Engineer: The target is the chaperone NapD from Rhodospirillales: MPRAPEVHISSLVIQHSPDRTEAVREAANAVAGLEWCASENGKAVVTLVTASAAEVVDRIAQLNAVPGVHTTTMVYHHYEPADAIDAA

The starting nanobody, numbered sequentially along its chain, is: QWQLVESGGGLVQAGGSLRLSCTASGFTEGIFHMGWYRQTAGNEREWVALIQRSGTAYYADSVKGRFTISRDNAKNTVYLQMNSLKPEDTAVYYCTAGRRLTLSGRPDHYWGQGTPVTVSS

Predicted structure:
């Protein structure tokens, strides 16, 4: 059964060493679907667009492997198609 | 003070084209992604397209090759060029934008009021 295509829009908070900001930004921007939004003092907020929830997990793992990154936390997640709200 | 202002909807014959636009007005700092959804009567809202600040675009399979999303970052405006329109494209089209003012990591997500598109056969 073919499944309708999905899009997942997530926000991630990256905690990293402040002196690694440029290297982390370059590595993050190389991650597919990821866009650097803002950063200050070793805290960066990025958006991530993926085709599945599993890809979100994979992208977080990629970020966590970047030298200087301490944690990557998903703080927002929206996906389409939306669930069947009319079933409520 | 925030709003998304949509335009370009209307009635068009099958095979025709329409161009939708949507401008974020007011306090527009921090807009990162913009996009379009649509909803037909009695159905759930369907994602159509999304464009990142970088210009990277994503499309639902149902519109690939017929619709093109683009944006003008200086004007905080997103466009949807809809070509080869079909009656099944008839829907209310909603503009969306994601915006972030703080390092909280939680975006403010905004919707326009919708612009109706009718494609006659």
């Amino acid at each position: 059964m073919p499944r309708a295509p999905e899009v997942h829009i997530s926000s991630l908070v990256i905690q990293h060493s402040p002196d690694r900001t440029e290297a982390v930004r370059e590595a993050a921007n190389a991650v597919a679907g990821l866009e650097w939004c803002a950063s200050e003092n070793g805290k960066a907020v990025v958006t991530l667009v993926t085709a599945s929830a599993a890809e979100v997990v994979d992208r977080i793992a990629q970020l966590n492997a970047v030298p200087g990154v301490h944690t990557t936390t998903m703080v927002y997640h929206h996906y389409e198609p939306a669930d069947a709200i009319d079933a409520a | 003070q925030w709003q998304l202002v949509e335009s370009g909807g209307g009635l068009v014959q099958a095979g025709g084209s329409l161009r939708l636009s949507c401008t974020a007005s007011g306090f527009t700092e921090g807009i990162f992604h913009m996009g379009w959804y649509r909803q037909t009567a009695g159905n759930e809202r369907e994602w159509v397209a999304l464009i990142q600040r970088s210009g990277t675009a994503y499309y639902a399979d149902s519109v690939k090759g017929r619709f093109t999303i683009s944006r003008d970052n200086a004007k905080n405006t997103v466009y949807l060029q809809m070509n080869s329109l079909k009656p099944e494209d008839t829907a209310v089209y909603y503009c969306t934008a994601g915006r972030r003012l703080t390092l909280s990591g939680r975006p403010d997500h905004y919707w326009g009021q919708g612009t109706p598109v009718t494609v006659s056969s």

Analyst: All structures and binding effects here are predictions, not measurements, and may be mistaken.

Engineer: What does F32R in the binder's CDR1 do?

Analyst: It is predicted to weaken binding. F32 lies against the target's strand residues C37 and T47, while the mutant cannot be placed reliably. A charged side chain probably suits that uncharged patch poorly. The start remains the working design.

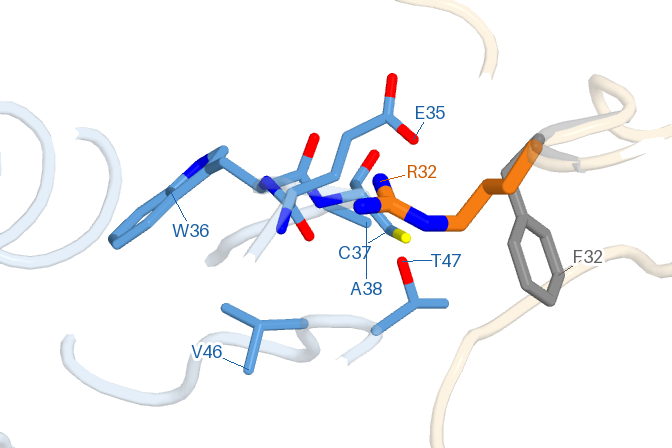
F32R laid onto the earlier pose, with the old side chain gray, the new one orange, and target residues, including C37 and T47, blue. Throughout, dashed lines are the polar contacts of just the one model drawn; the text follows the consensus of the predictions, so the two can differ.

Engineer: And L50T, in CDR2?

Analyst: Computed binding goes down, so L50 stays. It touches the target's I9 and V49, and the mutant has no dependable pose. Threonine may be too short and polar for those hydrophobic neighbors.

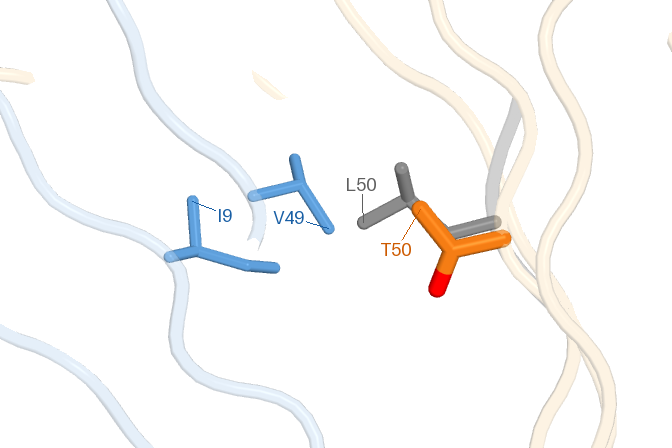
L50T beside target residues I9 and V49.

Engineer: What about Y58N in the same loop?

Analyst: Predicted affinity falls, and the swap is dropped. The Y58 ring rests on the target's V49. Where asparagine would sit is uncertain, but it likely offers too little nonpolar surface to cover that valine.

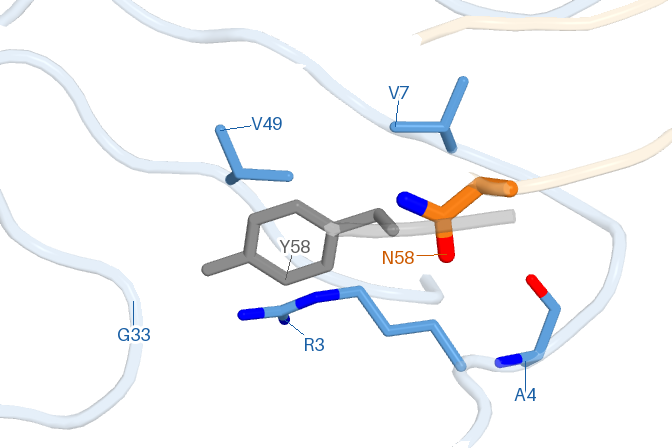
Y58N with nearby target residues, including V7, G33 and V49.

Engineer: How does L50P+H109R fare?

Analyst: The pair is predicted to diminish binding and is set aside. L50 meets the target's I9 and V49, whereas H109 in CDR3 only grazes the target's Y76. The mutant's placement is unresolved. Proline could distort the backbone, but its effect cannot be separated from the arginine's.

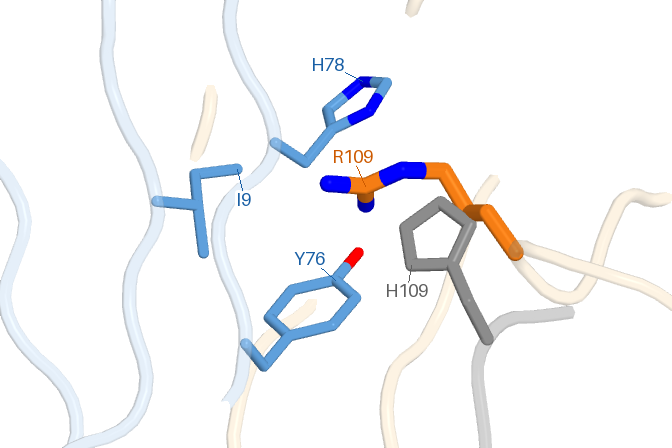
H109R laid onto the earlier pose, near target residues I9, Y76 and H78.

Engineer: What happens with Y58K+G105L?

Analyst: Computed binding drops, so neither is kept. Y58 gives up the ring that covers the target's V49, and G105 in CDR3 gains bulk where it skims the target's S11, V45, V75 and Y76. Either could hurt, and there is no trustworthy pose to consult.

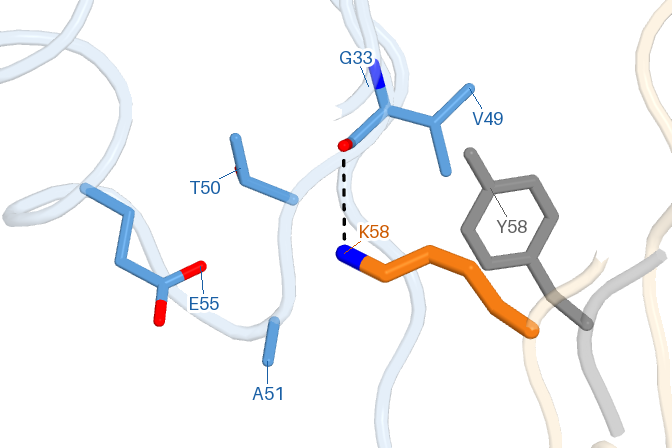
Y58K with target residues including V49, T50, A51 and E55.

Engineer: And G98F, in CDR3?

Analyst: This swap is predicted to strengthen binding. Glycine makes no consistent contact, but phenylalanine reaches the target's I9. The binder's H33 also settles against the target's T47 and V49, hydrogen bonding to T47. The ring plausibly fills a hydrophobic gap and helps seat CDR1. G98F enters the working design.

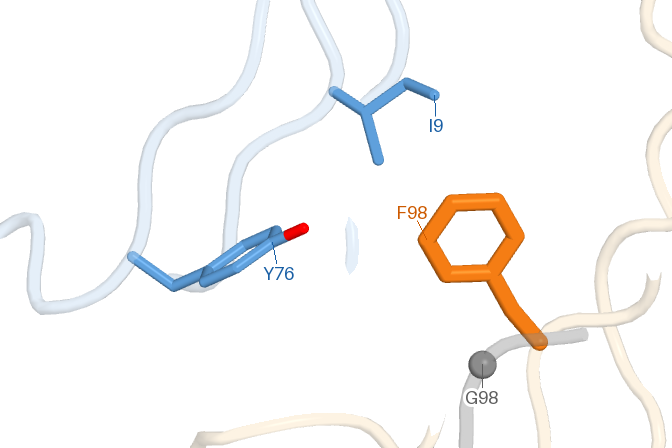
G98F next to target residues I9 and Y76.

Engineer: On that background, what does F98I+L103E do?

Analyst: Predicted affinity falls sharply, and both swaps are discarded. F98 covers the target's I9, while L103, also in CDR3, lies across the target's A38, S39 and E40 with a backbone hydrogen bond to K43. No clear pose emerges for the mutant. Glutamate may be repelled by E40, and isoleucine may fill less space than the ring, but neither is tested alone.

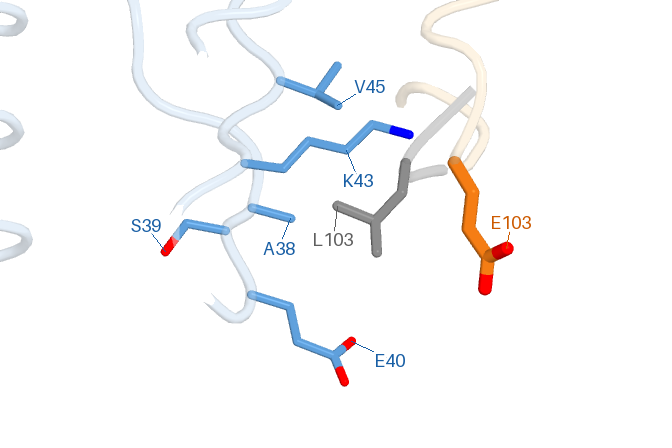
L103E among target residues A38, S39, E40, K43 and V45.

Engineer: How about R53P+G105D?

Analyst: Together they are predicted to weaken binding greatly, so the working design stands. Both original residues make backbone hydrogen bonds to the target, R53 in CDR2 to E35 and G105 to S11. Proline has no amide hydrogen to donate, and aspartate adds bulk and charge at a close approach. These are only possible causes, since the mutant's position is uncertain.

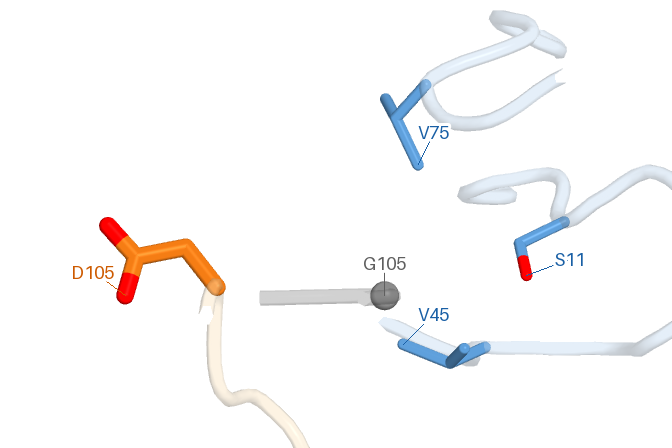
G105D laid onto the earlier pose, beside target residues S11, V45 and V75.

Engineer: What comes of S54G, in CDR2?

Analyst: Computed binding is essentially unchanged. Glycine keeps the backbone hydrogen bond to the target's E35, which may explain the tolerance. The binder's Y37 loses a hydrogen bond to the target's H78, and its W47 loses contact with E6, at no evident cost. S54 is retained.

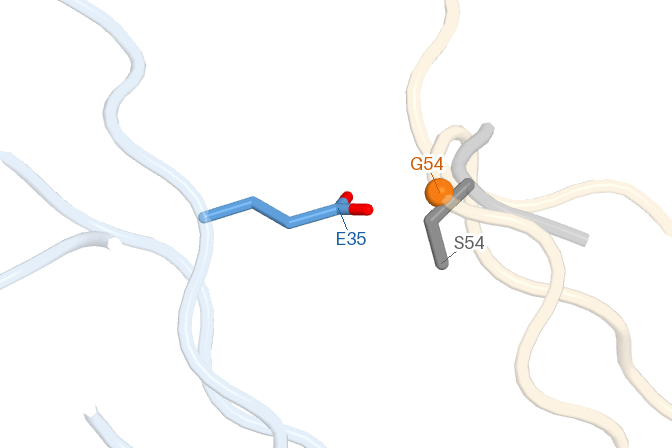
S54G beside target residue E35.

Engineer: And H33L+P107V, in CDR1 and CDR3?

Analyst: Predicted affinity rises, and both join the working design. L33 gives up histidine's hydrogen bond and packing with the target's T47, keeps V49 and adds I9. V107 leans on the target's Y76, as proline does. Elsewhere, binder residues F32, W47 and F98 gain the target's I9, P81 and H78 respectively, while the binder's L50 leaves I9 and V49 and its L101 leaves C37. Leucine seems well matched to the hydrophobic strand surface, but the credit belongs to the pair.

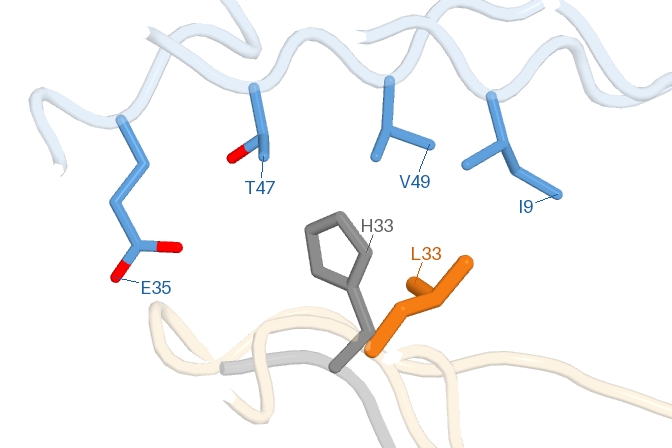
H33L with target residues I9, E35, T47 and V49.

Engineer: What does F32N do from there?

Analyst: Computed binding goes down steeply, so F32 stays. Its ring now sits on the target's I9 and T47, whereas asparagine merely brushes E35, C37 and T47. The binder's framework residues Y37 and W47 also lose their hold on the target's E80, and W47 on P81, though some contacts form elsewhere. Taken with F32R, this suggests the position needs a hydrophobic side chain.

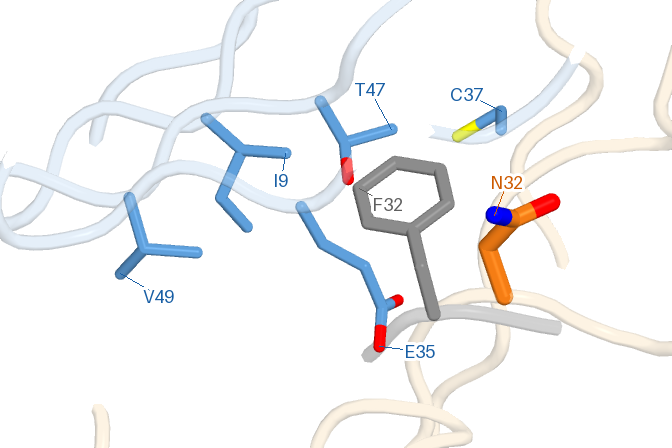
F32N near target residues including I9, E35, C37 and T47.

Engineer: What about R53Y?

Analyst: It is predicted to diminish binding. In the current working design, R53 forms a salt bridge with the target's E35, which tyrosine hardly reaches. Losing the charge pairing is the likely cost, and arginine is kept.

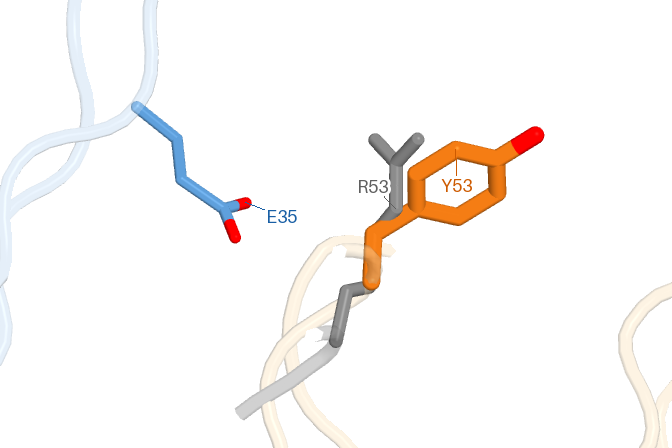
R53Y next to target residue E35.

Engineer: And Y58W?

Analyst: Predicted affinity holds about level, and Y58 remains. Tyrosine here contacts the target's V7, V49 and A51 and hydrogen bonds to the V49 backbone. Tryptophan loses that bond but keeps the packing and adds T50. Given the result with asparagine, a broad aromatic face seems to be what counts.

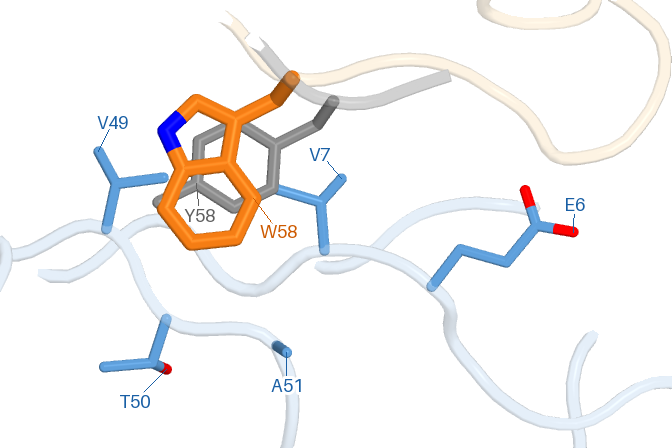
Y58W with target residues E6, V7, V49, T50 and A51.

Engineer: How does R100L, in CDR3, turn out?

Analyst: It is predicted to boost binding and is carried into the working design. Both side chains lie against the target's C37 and V45, but leucine presumably covers this nonpolar patch without the cost of partly burying a charge. The binder's Q52 gains packing and its S54 a hydrogen bond with the target's E35, and its F98 reaches Y76. In exchange, its W47 loses the target's E6, and its Y58 loses V7 and the bond to the V49 backbone.

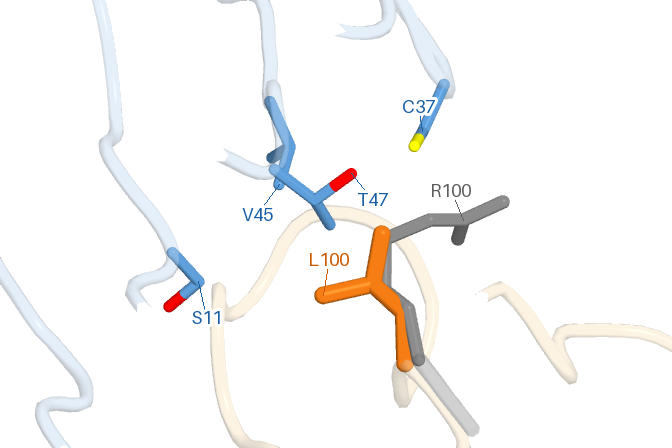
R100L among target residues S11, C37, V45 and T47.

Engineer: What is the effect of L50F?

Analyst: Computed binding barely moves, so L50 stays. Leucine now touches the target's V7. Phenylalanine keeps that and adds I9, while the binder's Y58 regains V7. The contacts don't explain why the extra packing brings no gain.

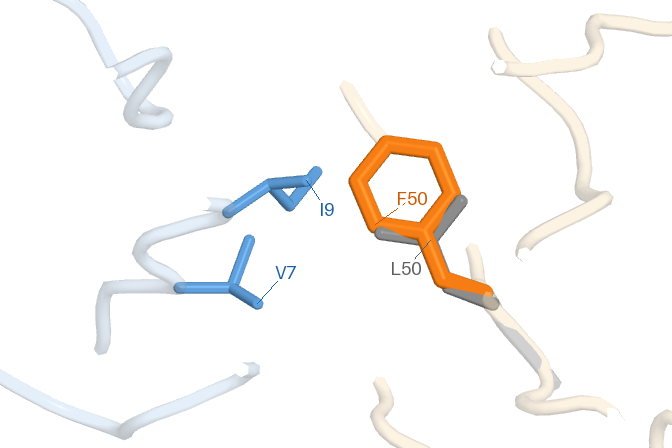
L50F beside target residues V7 and I9.

Engineer: And F32V+G105M?

Analyst: Predicted affinity falls a long way, and neither swap is adopted. V32 keeps the target's T47 but trades I9 for C37. M105 loses glycine's backbone hydrogen bond to the target's S11 and rests on V13, K43 and V45 instead. The binder shifts, making some new contacts but separating its W47, L50 and Q52 from the target's E80, V7 and V49 respectively. Methionine may pry CDR3 away, though losing the F32 ring could matter as much.

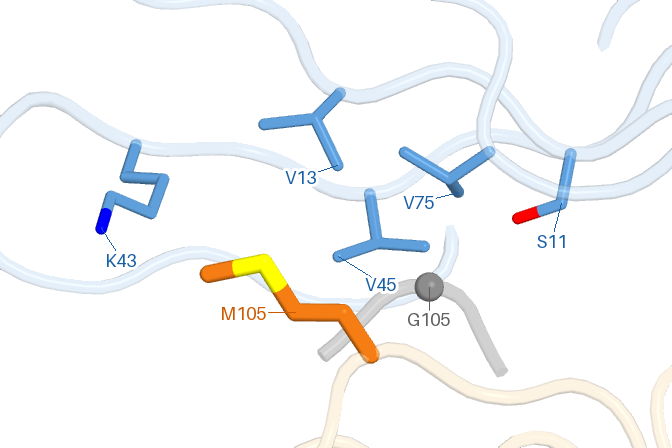
G105M with target residues S11, V13, K43, V45 and V75.

Engineer: Which design ranks highest overall?

Analyst: The one carrying H33L+G98F+R100L+P107V, which is predicted to bind far better than the start and has a confidently modelled interface: QWQLVESGGGLVQAGGSLRLSCTASGFTEGIFLMGWYRQTAGNEREWVALIQRSGTAYYADSVKGRFTISRDNAKNTVYLQMNSLKPEDTAVYYCTAFRLLTLSGRVDHYWGQGTPVTVSS

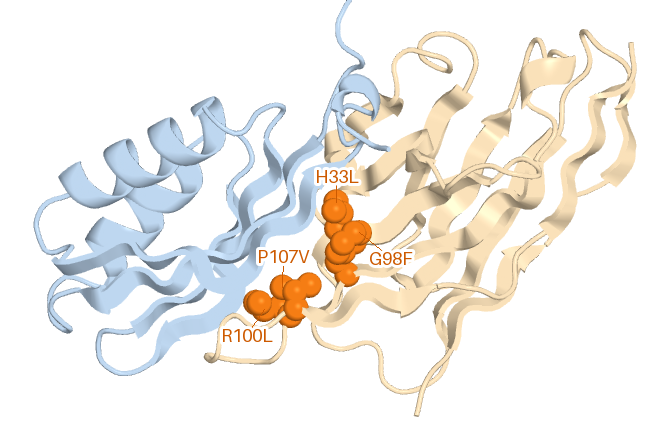
The final complex, with the target pale blue, the binder pale orange and the side chains that differ from the start as orange spheres.

Engineer: So what does this target want from a binder?

Analyst: The predictions favor hydrophobic cover over the target's strands, especially I9, C37, V45, V49 and Y76. On the binder, single swaps support phenylalanine at 32 and 98, leucine at 100, leucine or phenylalanine at 50, and an aromatic ring at 58. L33 and V107 are favored as a pair. Around that core, the binder's R53 supplies a positive charge for the target's E35, and its framework Y37 and W47 rest on E80, though no swap tests those rings.

The predictions disfavor polar or charged side chains at binder position 32, small polar ones at 50 and 58, and losing the charge at 53. They also lean toward keeping L103 and G105 and avoiding proline at 50 and 53, with less certainty, because those swaps appear only in double mutants.